Mutating an antibody Fv against a Rosistilla HEAT repeat protein

The target, a HEAT repeat domain-containing protein from Rosistilla (possibly one domain of it): MPELEEVIDQLWLHNTFAEDPWTVDRAFAAIRDDGEIAIDGLIWALGHKDVGLKLLALRLLREFGEEAKRALQAVEKCLLDGNRLVRIAAGETVRLMQKFADQV

The starting Fv, numbered sequentially along each chain: VH: EVQLQQSGPGLVKPSQTLSLTCAISGDSISRSIASWNWIRQSPSRGLEWLGRTYYADKWENDYAVSVKSRITINPDTSKNQFSLQLNSVTPEDTAVYYCARLTVILGSSGENVIMAVWGQGTMVTVSS VL: QAVVTQPASVSGSPGQSITISCTGTSSDNDYSDPDSWYQQHPGKAPKLIIYEASQRPSGISYRFSGSKSGNTASLTISGLQAEDEANYYCSSDPTMPSFGGGTKVTVL

In silico complex, binder last:
Amino acid sequence: MPELEEVIDQLWLHNTFAEDPWTVDRAFAAIRDDGEIAIDGLIWALGHKDVGLKLLALRLLREFGEEAKRALQAVEKCLLDGNRLVRIAAGETVRLMQKFADQV
Amino acid sequence: EVQLQQSGPGLVKPSQTLSLTCAISGDSISRSIASWNWIRQSPSRGLEWLGRTYYADKWENDYAVSVKSRITINPDTSKNQFSLQLNSVTPEDTAVYYCARLTVILGSSGENVIMAVWGQGTMVTVSS
Amino acid sequence: QAVVTQPASVSGSPGQSITISCTGTSSDNDYSDPDSWYQQHPGKAPKLIIYEASQRPSGISYRFSGSKSGNTASLTISGLQAEDEANYYCSSDPTMPSFGGGTKVTVL
Repeated sequence: MPELEEVIDQLWLHNTFAEDPWTVDRAFAAIRDDGEIAIDGLIWALGHKDVGLKLLALRLLREFGEEAKRALQAVEKCLLDGNRLVRIAAGETVRLMQKFADQV
Repeated sequence: EVQLQQSGPGLVKPSQTLSLTCAISGDSISRSIASWNWIRQSPSRGLEWLGRTYYADKWENDYAVSVKSRITINPDTSKNQFSLQLNSVTPEDTAVYYCARLTVILGSSGENVIMAVWGQGTMVTVSS
Repeated sequence: QAVVTQPASVSGSPGQSITISCTGTSSDNDYSDPDSWYQQHPGKAPKLIIYEASQRPSGISYRFSGSKSGNTASLTISGLQAEDEANYYCSSDPTMPSFGGGTKVTVL
């Protein structure tokens, strides 16, 4: 899908050790209006081997909040990631998403 | 209570395939946020993690670099078991082999990963 | 390959406290930092006694405590008892762990 490719391109564009607020704000602004396609792109990024991309995706899933609750399974996979920073970020994201799952 | 029960032959000839099985009771091999591991122990190498399998939308594997070319770990969901195959063995592969479950405990400052459940161990000797 | 290093042996008398150190490499990040401790008696599987540097699983005696400073973790066994005589292994993060060479604890 062309729209998914655009989301993926935005994720790569902003993949620069993605933890600073400036990068997160710009990345989120680039994809926030794409709704479910943005969530699909973030789920795709969680399956990628690149650590920076996974960290960015986890951070952006937290920005989407409740809209991202369907990503829970993909985030749970990251709890077993070989990279400790990814596991920590995934835990923070799961806690947020479990709050939303409990409300369902 | 989760238990891991190992089985398999204790003697394997050089150049053949070492094959072991770990049966799971009290848990499902397909549960989320768990991984199923093989570790071995020998006097010369000590404890050495070999690899894991786990389910997350699909089955995934990770293998230690030292054995990656020779190892396969397979789940068997119908029997609630997972296996180890190590090809082209030499006497250097003589060890006690353990299976172990890693789980995630969500809690305090993120998540805690623990490897608390181990099988009983299987002594495997590689000799002519 | 991540490496965690521990002494070959430590001894103490009943009732005393002993401490085992474990030092990881700090090359790229905390991937090799010590995280967990296991106790192993002869002929038995390793038993997890400390995780996340300082946490005890259910059923583990309060006599076992862990701490970490930088890339060095410490396991302290207080009130040393004969049953504490075993090999003790530290490991990196248990997701894909590297294990130390083990420390034989002897109770005098």

All structures and outcomes here are computed predictions, and none has been measured.

Step 1 combines heavy Ile33Tyr, heavy Tyr54Val and light Tyr31Thr. Ile33 rests against the target's Glu76, Tyr54 against its Leu80, and Tyr31 grazes its Arg84. Does this make the binder stick better?

Result: No, predicted binding stays roughly where it was, and we keep the starting design. Heavy Tyr33 hydrogen bonds to the target's Glu76 and reaches Leu79, while heavy Val54 still meets Leu80. Light Glu52 gains a salt bridge to target Arg84, but light Met96 loses target Gly82. Gains and losses may cancel.

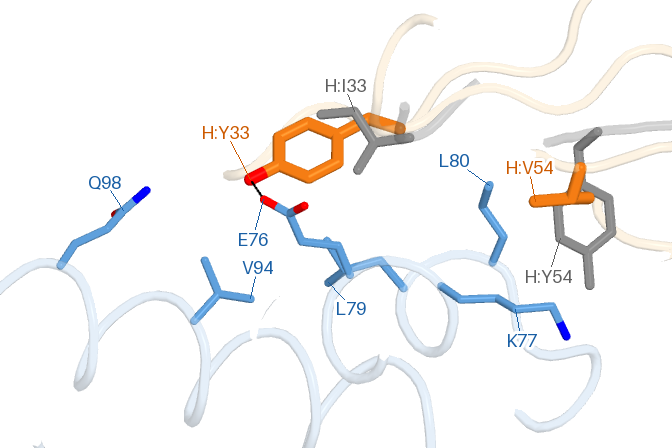
Heavy Ile33Tyr and Tyr54Val near target Glu76, Leu79 and Leu80, with old side chains gray, new ones orange and target residues blue. In every panel, a dashed line is a polar contact in that particular model; the discussion ignores those that don't recur across predictions.

Step 2 pairs heavy Ala34Pro with heavy Gly107Arg. Ala34 brushes the target's Leu80, and the backbone of Gly107 hydrogen bonds to its Arg95. Does the pair cost us any binding?

Result: Yes, the predicted loss is large, and we discard both. The model cannot place the binder with confidence. Proline may distort CDR-H1, or the new arginine may crowd CDR-H3 and repel target Arg95.

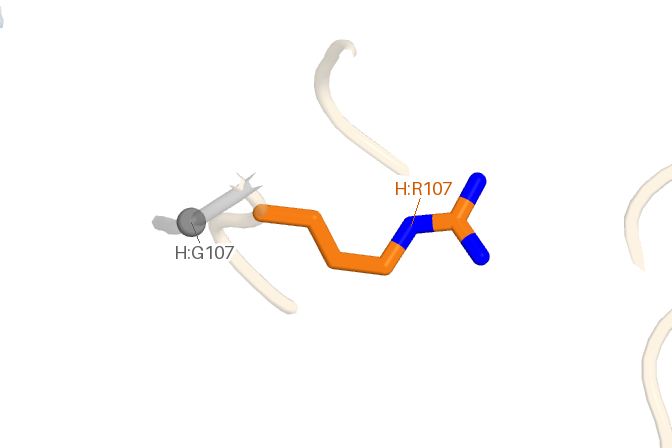
Heavy Gly107Arg, with no target residue close enough to draw.

Step 3 is heavy Arg52Trp, in CDR-H2, where the arginine hydrogen bonds to the backbone of the target's Leu80. Is this a gain or a loss?

Result: Seemingly a large loss in predicted binding, so Arg52 stays. No reliable pose emerges. A rigid, bulky indole probably cannot fit where the slender arginine reaches the target's backbone.

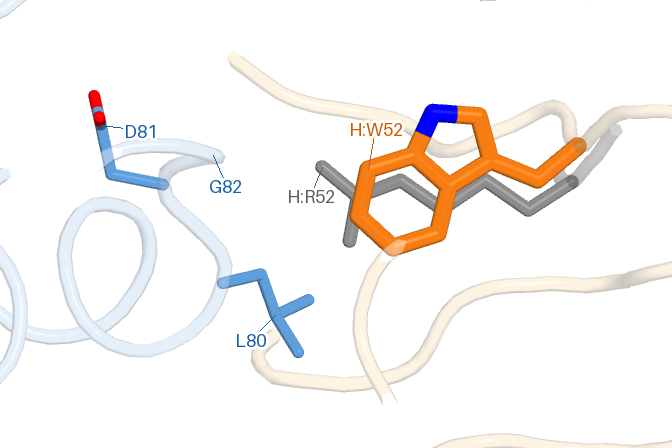
Heavy Arg52Trp beside target Leu80, Asp81 and Gly82.

Step 4 is heavy Tyr54Phe, which removes the hydroxyl from a ring lying against the target's Leu80. What does that do to affinity?

Result: It leaves predicted affinity about the same, and we keep tyrosine. Phenylalanine makes the same contact, as valine did, so a nonpolar surface seems to be enough here.

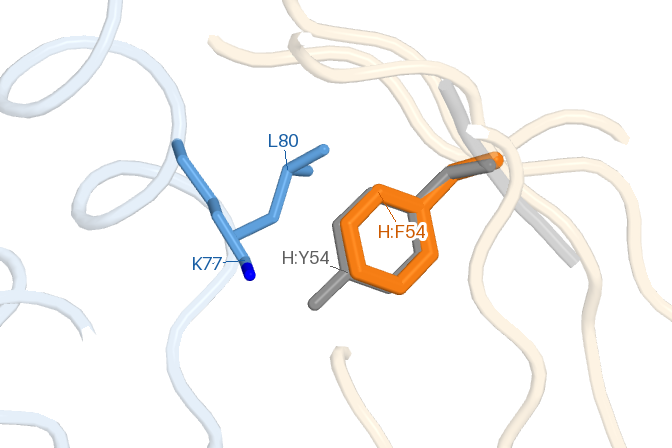
Heavy Tyr54Phe with target Lys77 and Leu80.

Step 5 puts heavy Leu102Phe and Glu111Tyr into CDR-H3. Leu102 only skims the target's Leu80, and Glu111 lies against its Arg87. What is the verdict?

Result: Indifferent, with no real change in predicted binding, so neither is kept. Heavy Phe102 settles onto target Leu80, and heavy Tyr111 onto target Leu79, Ile88 and Gly91. However, heavy Leu106 loses Leu79, so the rings may simply trade one nonpolar contact for another.

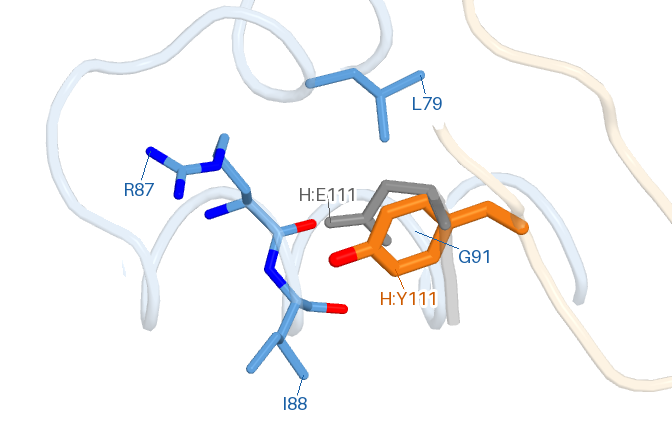
Heavy Glu111Tyr among target Leu79, Arg87, Ile88 and Gly91.

Step 6 is heavy Ile33Arg, at the CDR-H1 position resting on the target's Glu76. What is the effect?

Result: Positive. Predicted binding improves greatly, and this becomes the best design so far. Arg33 forms a salt bridge with the target's Glu76 and lies along its Leu79. Isoleucine offered the carboxylate only hydrocarbon, whereas arginine brings an opposite charge on a long stem that can still cover a leucine. Tyrosine reached both residues in step 1 without a net gain, which suggests that the charge matters.

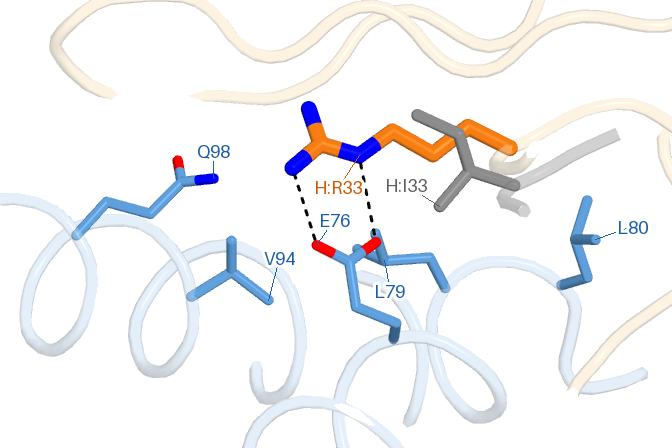
Heavy Ile33Arg with target Glu76, Leu79 and Gln98.

Step 7 is heavy Gly107Ser, where the glycine backbone bonds to the target's Arg95. Does serine help the binder hold on?

Result: No, predicted binding hardly moves, and glycine stays. Ser107 makes only glancing contact with Arg95, so that hydrogen bond seems dispensable in this design.

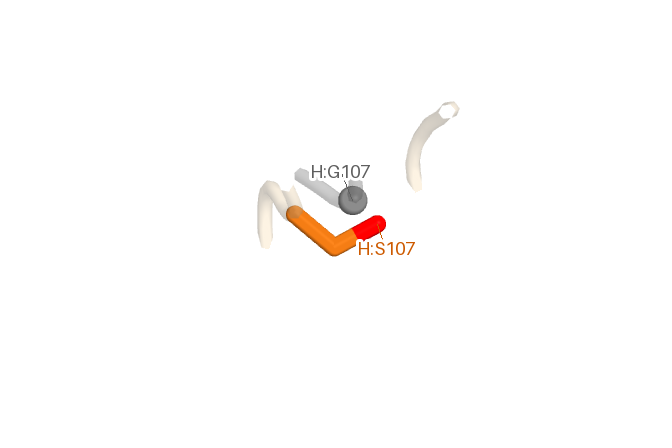
Heavy Gly107Ser, with no target residue within drawing range.

Step 8 combines heavy Arg33Trp, heavy Leu102Thr and light Thr95Trp. Arg33 pairs with the target's Glu76 and covers Leu79, Leu102 skims its Leu80, and Thr95 touches and hydrogen bonds to its Arg87. Is there a cost to binding?

Result: Yes, a large predicted one, and all three are dropped. The model finds no convincing arrangement. Losing the salt bridge is a likely cause, though either of the other mutations could contribute.

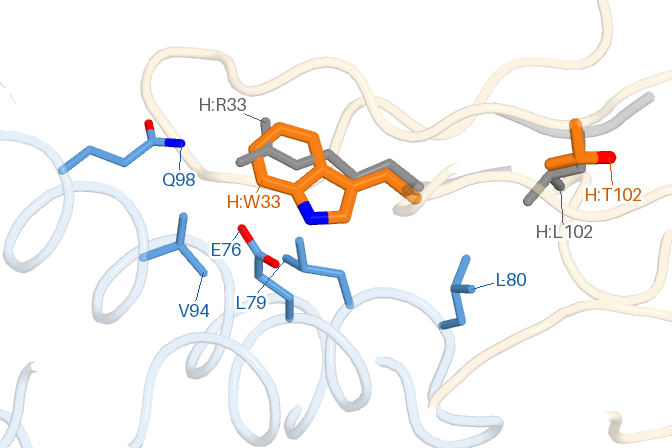
Heavy Arg33Trp and Leu102Thr near target Glu76, Leu79 and Leu80.

Step 9 is heavy Ala34Asp, replacing a methyl group that just reaches the target's Leu80. Would you call it a gain or a loss?

Result: Seemingly a wash for predicted binding, so alanine stays. Asp34 is equally peripheral, which probably explains why its charge is tolerated.

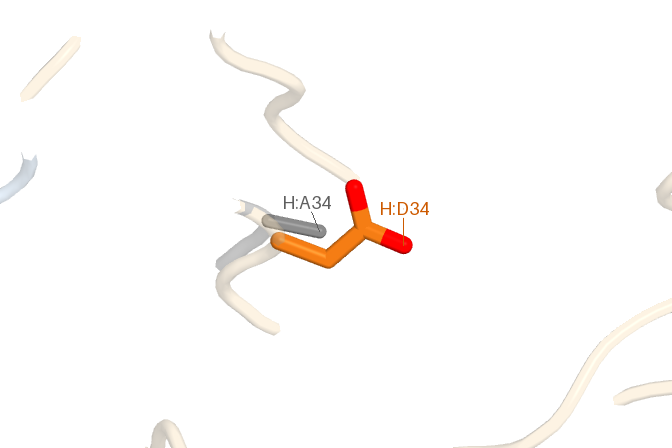
Heavy Ala34Asp, with no target residue near enough to show.

Step 10 brings heavy Arg52Asn, Ala56Asp and Ser109Tyr. Arg52 bonds to the target's Leu80 backbone, Ala56 sits against its Lys77, and Ser109 brushes its Arg95. What happens to affinity?

Result: Predicted affinity falls sharply, and we keep none of them. There is no trustworthy pose to inspect. Asparagine may be too short to replace Arg52, but the three effects cannot be separated.

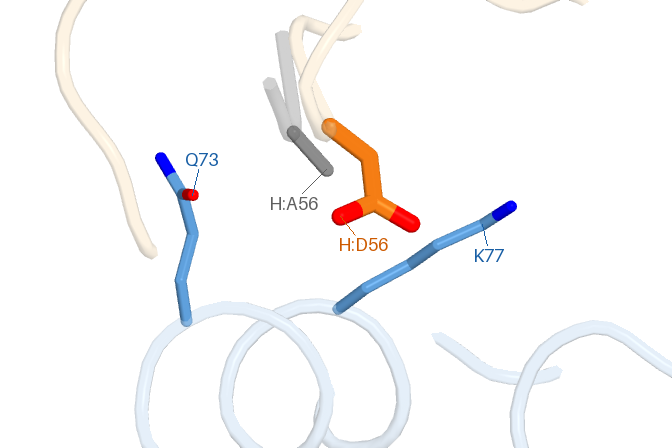
Heavy Ala56Asp, laid onto the earlier design's pose, with target Gln73 and Lys77.

Step 11 joins heavy Ala56Gln, heavy Glu111Phe and light Thr95Glu. Ala56 contacts the target's Lys77, Glu111 now meets its Ile88, and Thr95 hydrogen bonds to its Arg87. How do you judge this set?

Result: Unfavorable, with much weaker predicted binding, and it is set aside. The binder's placement becomes uncertain. Since a ring at heavy 111 was tolerated in step 5, crowding at heavy 56 or light 95 is a plausible explanation.

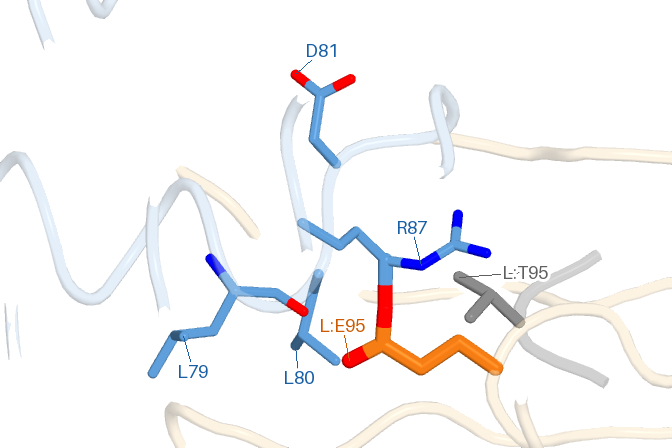
Light Thr95Glu near target Leu80, Asp81 and Arg87.

Step 12 pairs heavy Asp57Ser with heavy Gly110Ser. Asp57 touches and hydrogen bonds to the target's Gln73, and the Gly110 backbone bonds to its Arg95. What is the effect?

Result: Positive. Predicted binding is plainly better, and both mutations join the best design so far. Ser57 still touches Gln73, and Ser110 keeps the backbone bond. Heavy Val104, Glu111 and Val113 gain contacts with target Leu80, Gly91 and Arg87, respectively. Serine may steady CDR-H3, or removing an acid may suit a helix carrying target Glu76, but neither mutation is tested alone.

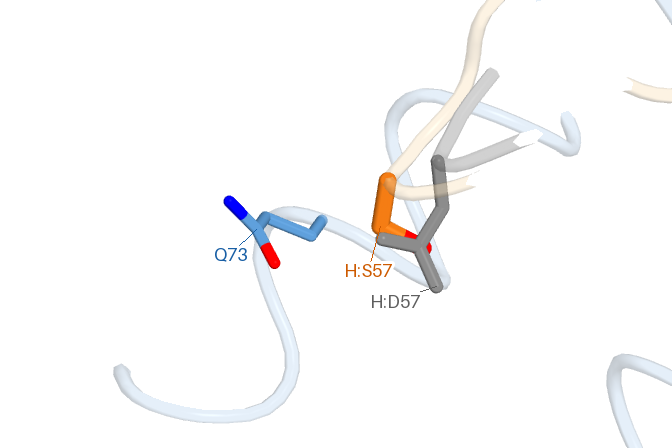
Heavy Asp57Ser beside target Gln73.

Step 13 is heavy Gly107Leu, again at a backbone contact with the target's Arg95. Does leucine make the binder stick better?

Result: No, predicted binding is far worse, so we keep glycine. Leu107 retains the hydrogen bond, but heavy Ser108 loses its own backbone bond to Arg95, and heavy Glu111 leaves target Gly91. With serine tolerated and arginine part of a large loss, bulk here probably bends the loop out of shape.

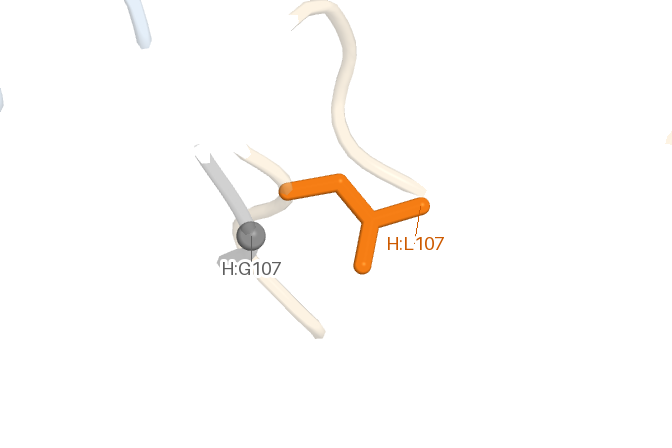
Heavy Gly107Leu, with no target residue close enough to appear.

Step 14 makes light Asp33Glu and Met96Leu. Asp33 has no lasting contact with the target, and Met96 grazes its Gly82. Do we give up any binding?

Result: No, predicted binding holds, though without a gain neither is adopted. Light Leu96 sits more firmly on target Gly82 and light Glu33 still finds no partner. These conservative swaps at the rim seem to matter little.

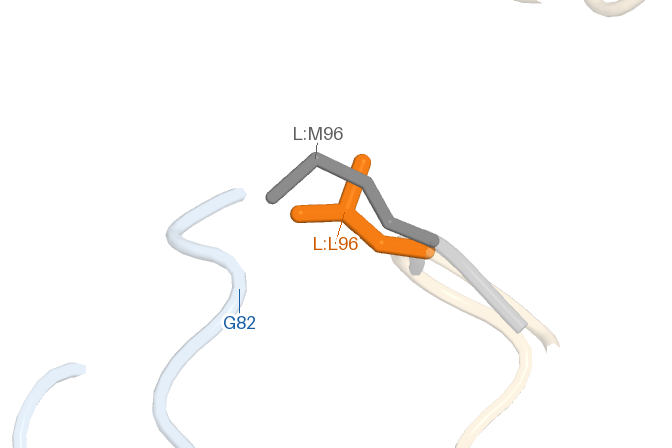
Light Met96Leu beside target Gly82.

Step 15 pairs heavy Arg33Gln with heavy Ser110Ala. Arg33 holds the target's Glu76 and Leu79, and the Ser110 backbone bonds to its Arg95. Is this a gain or a loss?

Result: Seemingly a large loss in predicted binding, and both are rejected. Gln33 keeps Leu79 but, being neutral, cannot form the salt bridge. Heavy Ala110 drifts from the target, heavy Ser108 loses its bond to Arg95, and heavy Glu111 leaves target Ile88. Both loops lose contacts, so both mutations may be responsible.

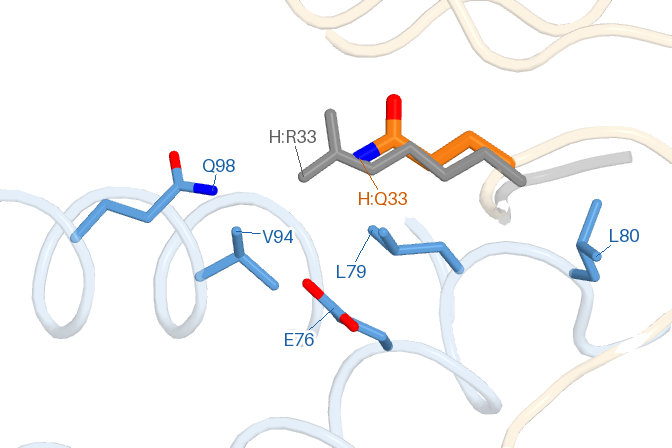
Heavy Arg33Gln with target Glu76 and Leu79.

Step 16 combines heavy Ser32Arg, Leu106Val and Val113Tyr. Ser32 makes no stable contact, Leu106 meets the target's Val94, and Val113 its Arg87. What do they do to affinity?

Result: They plainly raise predicted affinity, giving a new best design so far. Arg32 lies against the target's Gln73 and Glu76, Val106 nestles among Leu79, Val94 and Arg95, and Tyr113 spans Leu79 and Arg87 while hydrogen bonding to the Leu79 backbone. Heavy Arg33 adds a hydrogen bond to target Gln98, and heavy Arg52 closes on target Leu80. Fuller coverage around Leu79 may outweigh what is lost, including heavy Glu60's salt bridge to target Lys77 and heavy Ser108's bond to Arg95. The credit belongs to the set.

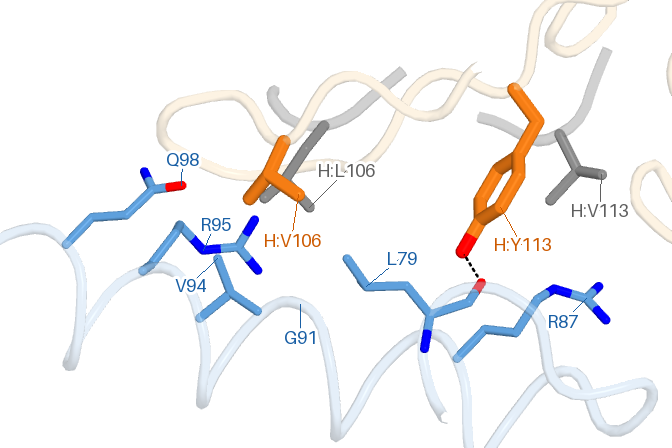
Heavy Leu106Val and Val113Tyr among target Leu79, Arg87, Val94 and Arg95.

Step 17 is heavy Arg52Tyr. The arginine now both lies against the target's Leu80 and bonds to its backbone. What is the verdict?

Result: Unfavorable, with plainly weaker predicted binding, so arginine stays. Tyr52 preserves the hydrogen bond but loses the packing. The bond alone appears insufficient, and arginine's flexible stem or its charge may supply the rest.

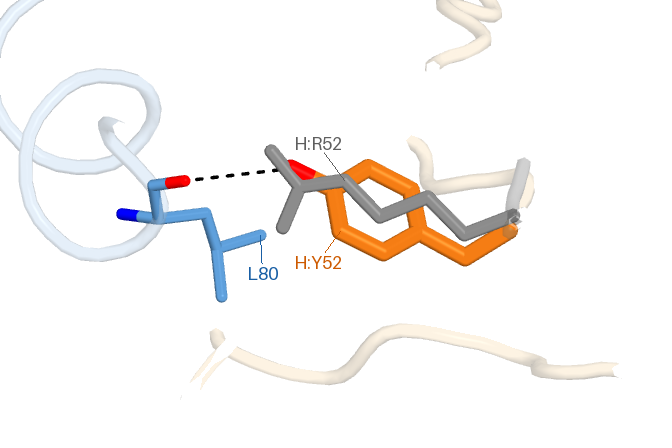
Heavy Arg52Tyr beside target Leu80.

Step 18 combines heavy Glu60Asn with light Tyr31Asp and Asp33Glu. Glu60 touches the target's Lys77, Tyr31 has no settled contact, and Asp33 brushes its Arg84. What is the effect?

Result: Neutral for predicted binding, and none is carried forward. Heavy Asn60 still meets Lys77. Both light chain acids only graze Arg84, probably too loosely for their charge to help.

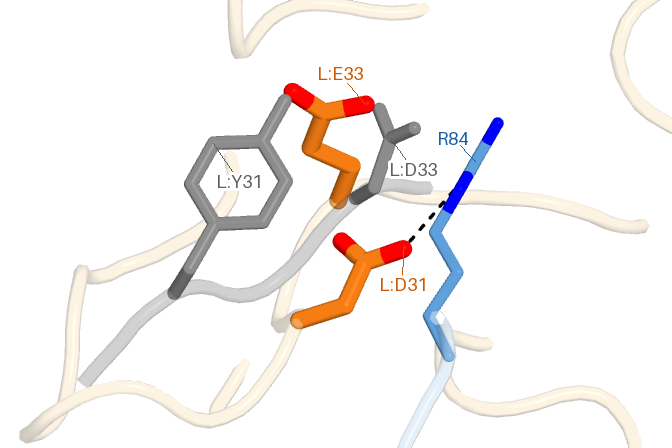
Light Tyr31Asp and Asp33Glu near target Arg84.

The best design overall comes from step 16 and carries heavy Ser32Arg, Ile33Arg, Asp57Ser, Leu106Val, Gly110Ser and Val113Tyr. Its modelled interface is confident, and its predicted binding is far better than at the start.

Its sequence: VH: EVQLQQSGPGLVKPSQTLSLTCAISGDSISRRRASWNWIRQSPSRGLEWLGRTYYASKWENDYAVSVKSRITINPDTSKNQFSLQLNSVTPEDTAVYYCARLTVIVGSSSENYIMAVWGQGTMVTVSS VL: QAVVTQPASVSGSPGQSITISCTGTSSDNDYSDPDSWYQQHPGKAPKLIIYEASQRPSGISYRFSGSKSGNTASLTISGLQAEDEANYYCSSDPTMPSFGGGTKVTVL

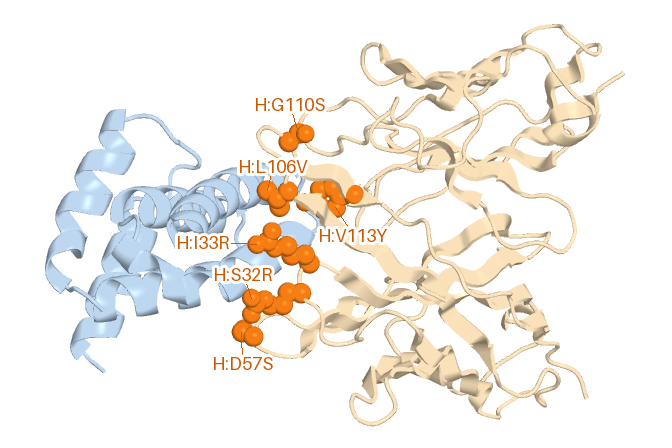
The whole final complex, with the target pale blue, the binder pale orange and side chains that differ from the start as orange spheres.

So what does this target want? The predictions most clearly favor arginine at heavy 33, pairing with target Glu76, and at heavy 52, gripping target Leu80 and its backbone. They favor nonpolar cover for the target's Leu79, Leu80 and Val94, supplied by heavy Tyr54, Val104, Val106 and Tyr113. Target Arg95 is met by the CDR-H3 backbone, with small residues at heavy 107 and 110, and by a salt bridge from heavy Glu111, while light Asp93 pairs with target Arg87. Heavy Arg32 and Ser57 sit by target Gln73, though each is supported only as part of a group.

The predictions argue against replacing heavy Arg33 or Arg52 and against bulk at heavy 107. Enlarging heavy Ala56 or light Thr95 also looks risky, although both were changed only alongside other mutations. Extra acids in CDR-L1, near target Arg84, bring no predicted benefit.